# Tuning a minibinder against a Micromonospora flavin reductase

Target, the flavin reductase (possibly just one domain): MNGGTRPHPASPDDHLPVTADWICSTCGADWPCATKQSRLLEEYGHDRAALGVYLASCLAAASAELRRVPVDVLQQRFTGWLPRQRRPF

Starting minibinder, 88 residues: GKVKIVHPVHVNGRRIRMEVIVDEKDKENFEDLREAFLRAALLFLELVEDPSAKELEAIFEADGHTYIAKVRYNEKKKEYEIILKQIN

Predicted structure:
Amino acid sequence: MNGGTRPHPASPDDHLPVTADWICSTCGADWPCATKQSRLLEEYGHDRAALGVYLASCLAAASAELRRVPVDVLQQRFTGWLPRQRRPF
Amino acid sequence: GKVKIVHPVHVNGRRIRMEVIVDEKDKENFEDLREAFLRAALLFLELVEDPSAKELEAIFEADGHTYIAKVRYNEKKKEYEIILKQIN
């Protein structure tokens, strides 16, 4: 029934950027939403360079579509949430 | 030594392949690359906005380093290429 004959259905909380407005597909917030940010940090773990390059690619794509938004504002939106140092404990 | 970090993105029908070449010691300091990423995004936007441009290149300084950025559309792969290389 579930085996190799049926693809796993897409999660309803994929948190993907949709349309040219870059709105989160799941929660309706500006992408990357808080949930996506947390998942990206978990997915990339210690590989901050790869995450940075991924988000820089998204920034470039978004700059071409969100033409009314200054690119430095988009920079803050796409990369400004990244931790600059390890979390204090 | 220099290391290359590559990440393809496919979003809203646009394929973008970003390649970043930096000194290995700077790989762990992503925050030092934010200005360089901003400058690369601005160059990319300039490419997209100019229908006559196939490729753009810029040399700039950011955070104590010199970078060369190159943006182009690869017609064979149907994707944009953004190359950001630290050259000092």

The site is mostly helical. Target residues A49, G52, V53, A56, S57 and A60 form a surface of small side chains, flanked by E65 and an arginine-rich loop around R84. The binder covers it with its first two strands and helix 1.

Every binding verdict here comes from a prediction of interface quality, and the structures too are computed rather than measured. Each design mutates the template, meaning the best binder so far.

## 1. I83->T

Predicted binding is essentially unchanged, so the template stays. Position 83 lies on strand 5, where neither side chain makes lasting contact with the target.

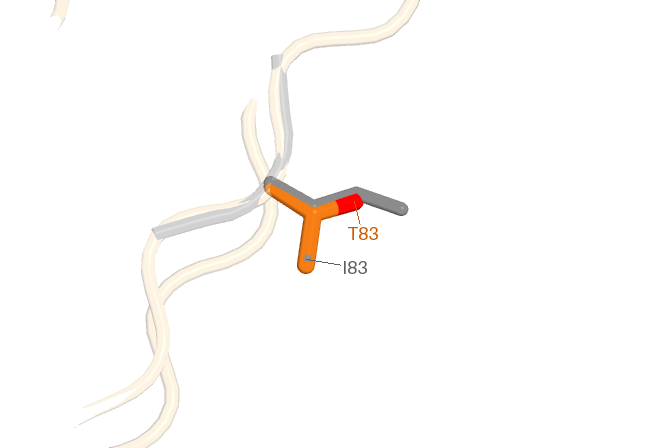
I83->T, with the old side chain gray and the new one orange; target residues, blue in other close-ups, are too distant to appear. Each close-up shows one of several predicted models, with close polar atoms joined by dashes; the text goes by what most predictions agree on, which may be fewer bonds.

## 2. E31->Q and A41->G

Predicted affinity falls. In helix 1, Q31 keeps glutamate's contact with target R84 and adds a hydrogen bond to the target's L82 backbone, while G41 loses alanine's contact with target L59. Glycine may also loosen the helix, but neither mutation is tested alone.

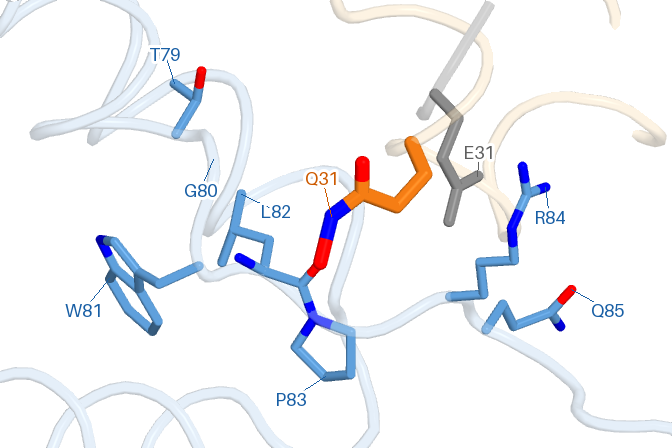
E31->Q beside target L82, P83 and R84.

## 3. F37->R

This is expected to be a much weaker binder. F37, on helix 1, lies against target G52, V53 and A56, whereas the arginine design cannot be placed reliably. Burying a charge on that nonpolar patch is probably costly.

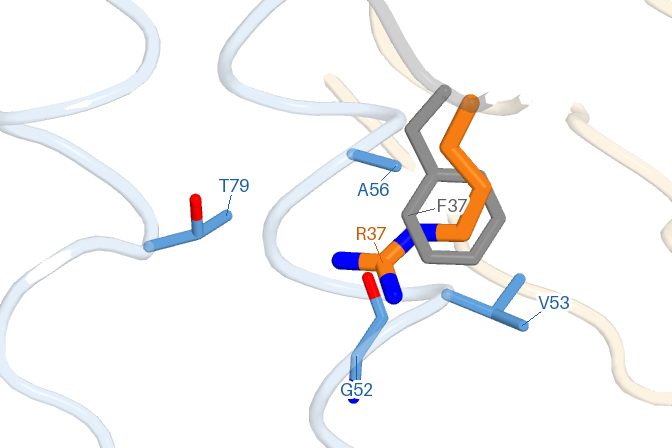
F37->R, overlaid on the template's pose, with target G52, V53, A56 and T79.

## 4. E28->T and F44->L

The pair is predicted to diminish binding. Loop residue 28 goes from no lasting contact to grazing target R48, and L44 in helix 1 meets target A60 as phenylalanine does. Losses elsewhere, including binder R34's hydrogen bond to the target's T79 backbone, may contribute.

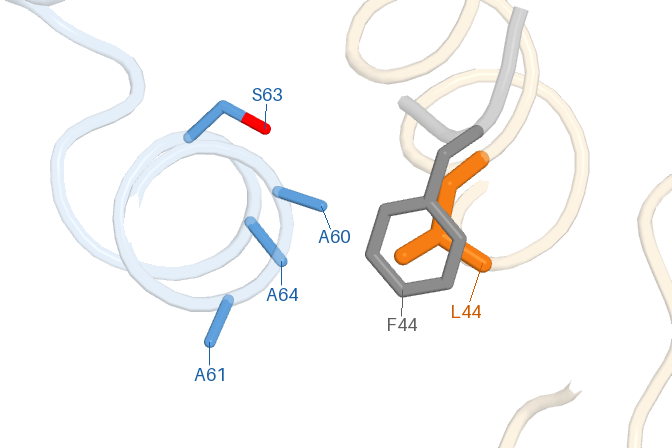
F44->L near target A60 and A64.

## 5. H10->Q and V11->S

Predicted affinity rises, and this becomes the template. On strand 1, position 10 stays out of steady contact, while position 11 trades packing against target W22 for a hydrogen bond to target E65. A hydroxyl suits that carboxylate and may outweigh hydrogen bonds lost at binder H7 and N12, though Q10 could also contribute.

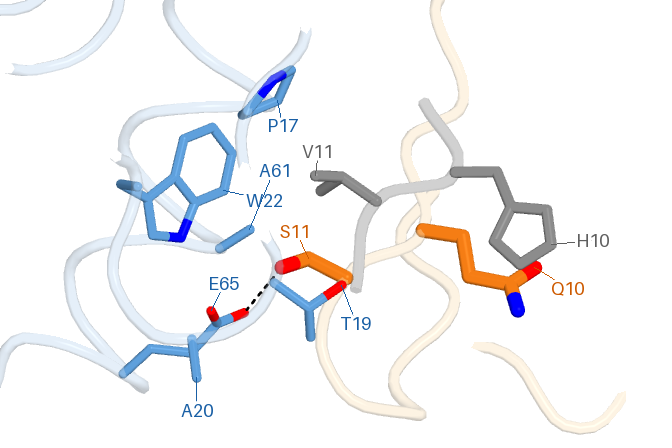
V11->S and H10->Q with target T19, W22 and E65.

## 6. E28->S

Predicted affinity holds about level, and the template keeps E28. Serine only brushes target Q85 from this loop, and glutamate has no steady contact to lose.

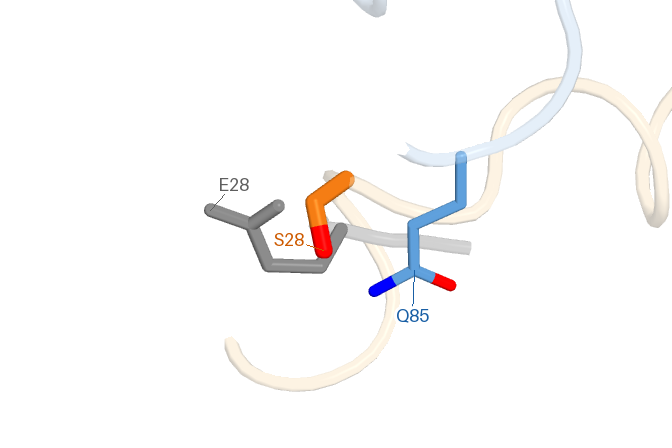
E28->S near target Q85.

## 7. N12->G and R34->N

Together these are predicted to boost binding, and both carry forward. Loop residue 12 exchanges packing against target A20 and E65 for a backbone hydrogen bond to that glutamate. In helix 1, R34 hydrogen-bonds to target Q75 and Q76 but sits near the target's positive R84; N34 bonds to target T79 instead. Less repulsion, a more accommodating turn, or both could explain the gain.

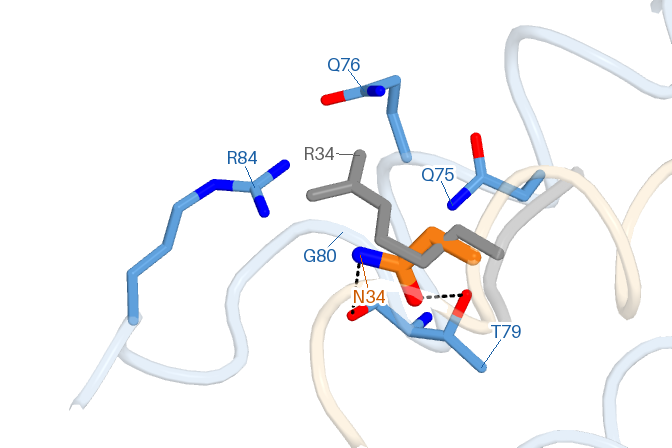
R34->N among target Q75, Q76, T79 and R84.

## 8. V20->T and F30->L

The result is a poorer predicted binder. T20 on strand 2 still touches target V53 but brings a hydroxyl to a nonpolar contact. On helix 1, F30 spans target R48, A49 and G52, whereas leucine reaches only A49. Either change could be responsible.

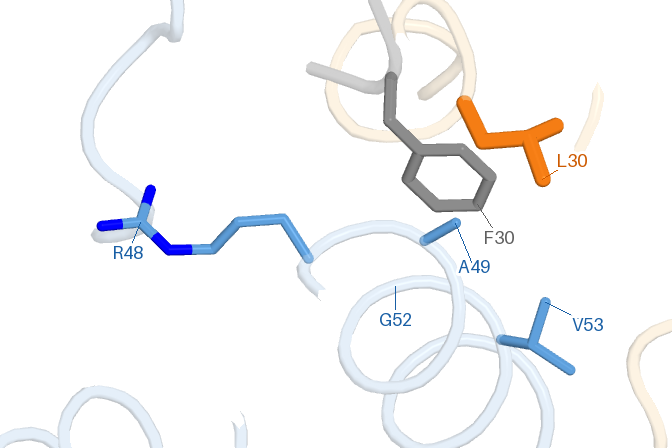
F30->L facing target R48, A49 and G52.

## 9. E28->D

This design is expected to be a stronger binder and takes over as the template. Where glutamate finds no steady partner, D28 hydrogen-bonds to the backbone of target A49. The shorter side chain apparently holds its carboxylate at a suitable distance from the start of that target helix.

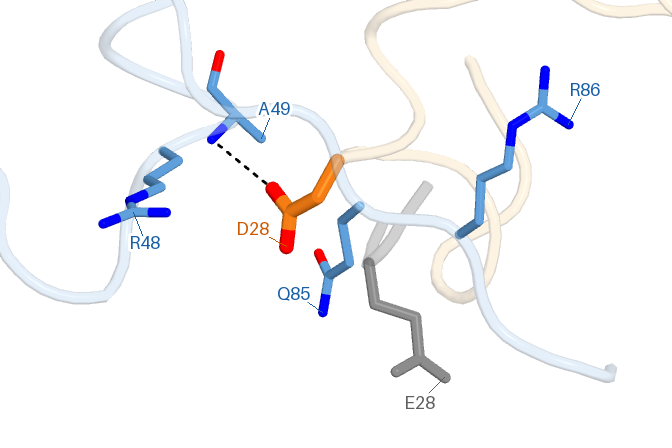
E28->D beside target R48 and A49.

## 10. F30->Y

Adding the hydroxyl is predicted to diminish binding. The ring keeps target R48 and L82 but leaves target G52 for P83, and binder N34 loses its bond to the target's T79 backbone. Tyrosine seems to sit less snugly against the target helix.

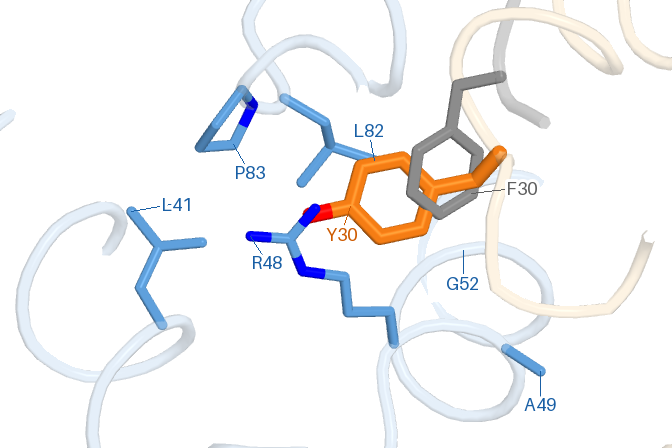
F30->Y with target R48, G52, L82 and P83.

## 11. S11->Y

Predicted affinity drops. Tyrosine lies against target P17, T19, W22 and C58 but gives up serine's hydrogen bonds to the target's A20 backbone and E65. Binder G12 also loses its bond to that glutamate, suggesting that extra packing cannot repay the lost polar network.

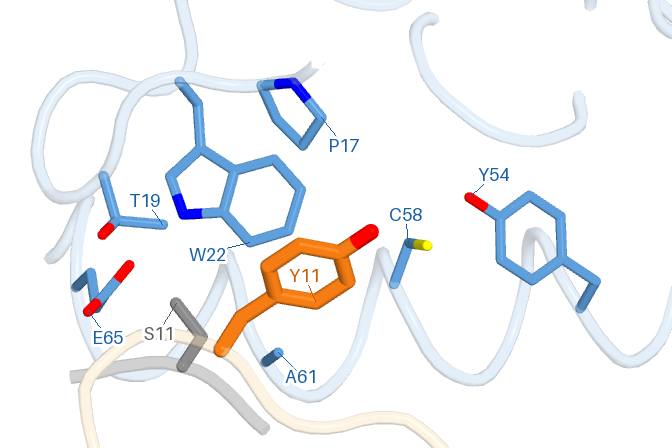
S11->Y among target P17, T19, W22, C58 and E65.

## 12. H7->T

Threonine makes a poorer predicted binder. Both residues touch target V53 and Y54 from strand 1, so the local contacts do not explain it. Farther away, binder K27 and D28 lose hold of target A49, perhaps through a shift in pose.

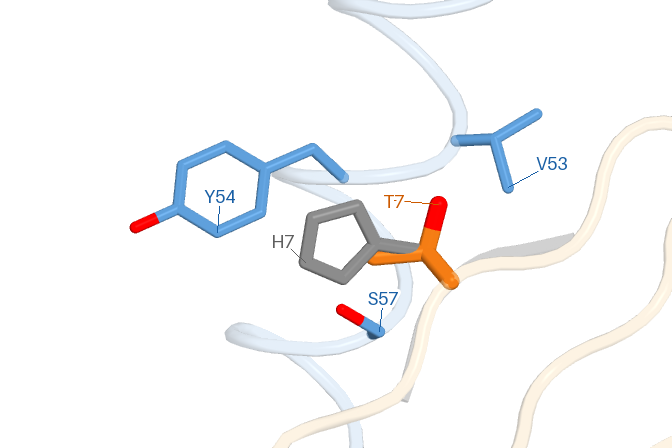
H7->T against target V53, Y54 and S57.

## 13. H7->E

Predicted affinity falls sharply. Glutamate retains target V53 and Y54, adding contact with target A50 and a backbone hydrogen bond to target S57. However, a carboxylate probably sheds water at a high cost on this largely nonpolar surface, and binder S11 and N34 both lose bonds to the target backbone.

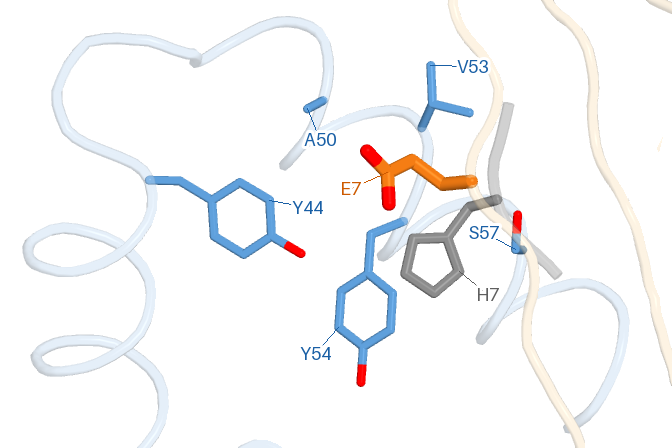
H7->E with target A50, V53, Y54 and S57.

## 14. H7->E and R14->L

This combination is expected to be a far weaker binder. On strand 2, L14 removes a positive charge near target R67 and rests against target E65. Any benefit appears swamped, likely by E7, which again lies against target V53 and Y54.

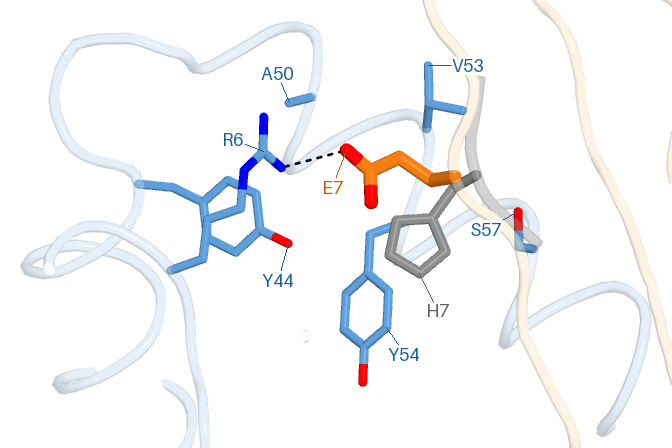
H7->E in the R14->L design, near target V53 and Y54.

## 15. H7->E and F37->Y

Predicted binding is weaker than the template's. E7 keeps histidine's partners, while Y37 holds target G52 and A56 but loses target T79. The decline is smaller than with H7->E alone, so tyrosine may partly compensate, although it is never tried by itself.

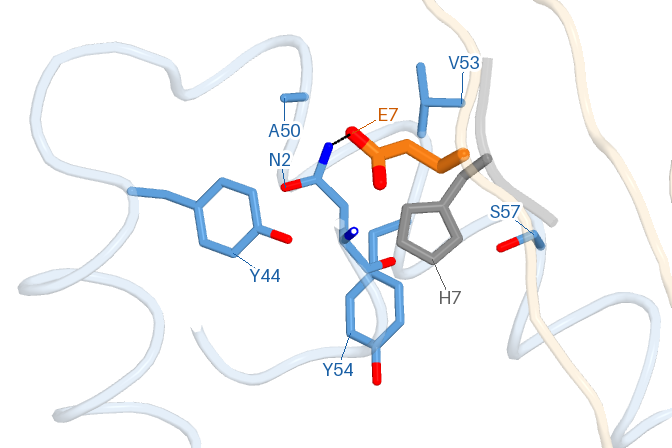
H7->E in the F37->Y design, near target V53 and Y54.

## 16. D28->A and L42->G

These mutations are predicted to diminish binding greatly. A28 cannot make aspartate's hydrogen bond to target A49, and G42 in helix 1 abandons leucine's contact with target V71. Glycine may destabilize the helix too; the effects cannot be separated.

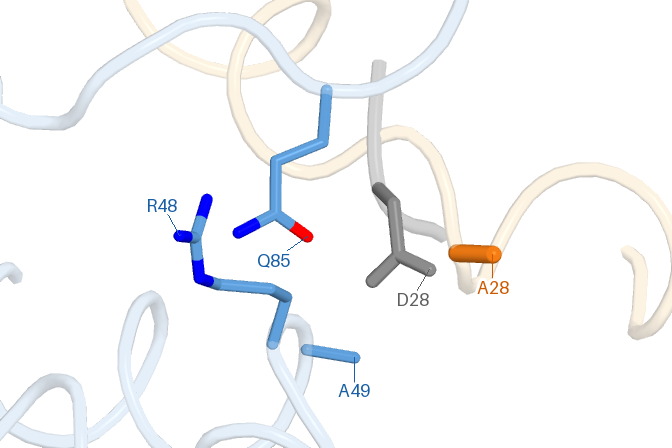
D28->A near target R48, A49 and Q85.

## 17. E31->N and F37->M

A much poorer predicted binder results. N31 gives up a salt bridge to target R86 and only skims target R84. M37 keeps target G52 and A56 but swaps target T79 for V53. Losing the charge pair, the flat ring, or both may account for it.

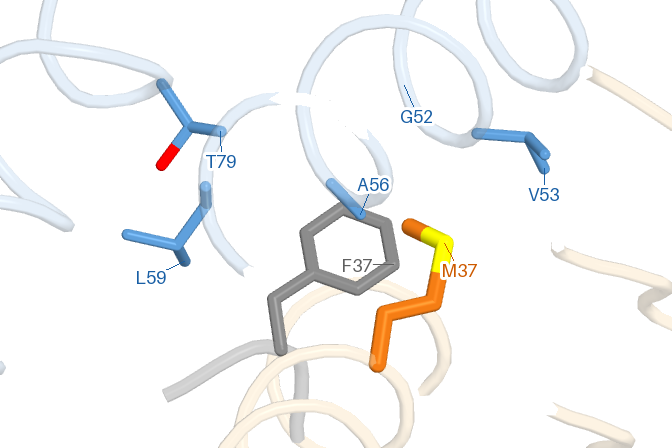
F37->M over target G52, V53, A56 and T79.

## 18. K27->Y and A41->Q

Predicted affinity falls steeply. Loop residue Y27 keeps target A49 and adds a hydrogen bond to target D47. Q41 reaches beyond target L59 to A60 and V71, also bonding to target S63. Yet binder D28 and N34 lose bonds to the target backbone, so the added bulk may unseat the binder.

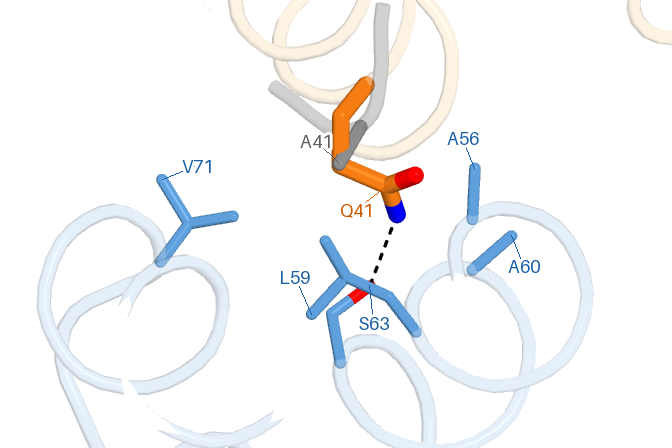
A41->Q among target L59, A60, S63 and V71.

## The best design and what the predictions favor

Design 9 is best overall. It carries H10->Q, V11->S, N12->G, E28->D and R34->N, has a confidently modelled interface, and is expected to be a far stronger binder than the start.

Final sequence: GKVKIVHPVQSGGRRIRMEVIVDEKDKDNFEDLNEAFLRAALLFLELVEDPSAKELEAIFEADGHTYIAKVRYNEKKKEYEIILKQIN

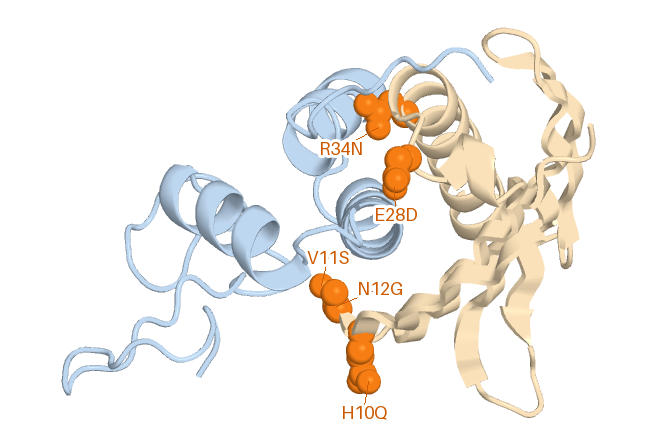
The final complex, with the target pale blue, the binder pale orange and mutated side chains as orange spheres.

The predictions favor a close-fitting, uncharged center. Binder F30 and F37 cover the surface around target G52, with phenylalanine preferred at 30 and an aromatic ring apparently useful at 37. Against target V53 and Y54, binder H7 does better than threonine or glutamate. Paired mutations suggest, less firmly, keeping binder V20, L42 and F44 hydrophobic and A41 small.

At the edges, they favor short residues placed to hydrogen-bond: binder S11 and G12 with target E65, binder N34 with target T79, and binder D28 with the target's A49 backbone. Of these gains, only D28's comes from a single mutation. Binder E31 adds a salt bridge to target R86.

The models argue against glutamate at binder position 7, arginine at 37 and, tentatively, glycine within helix 1. They also disfavor bulkier side chains that gain contacts at the expense of existing hydrogen bonds.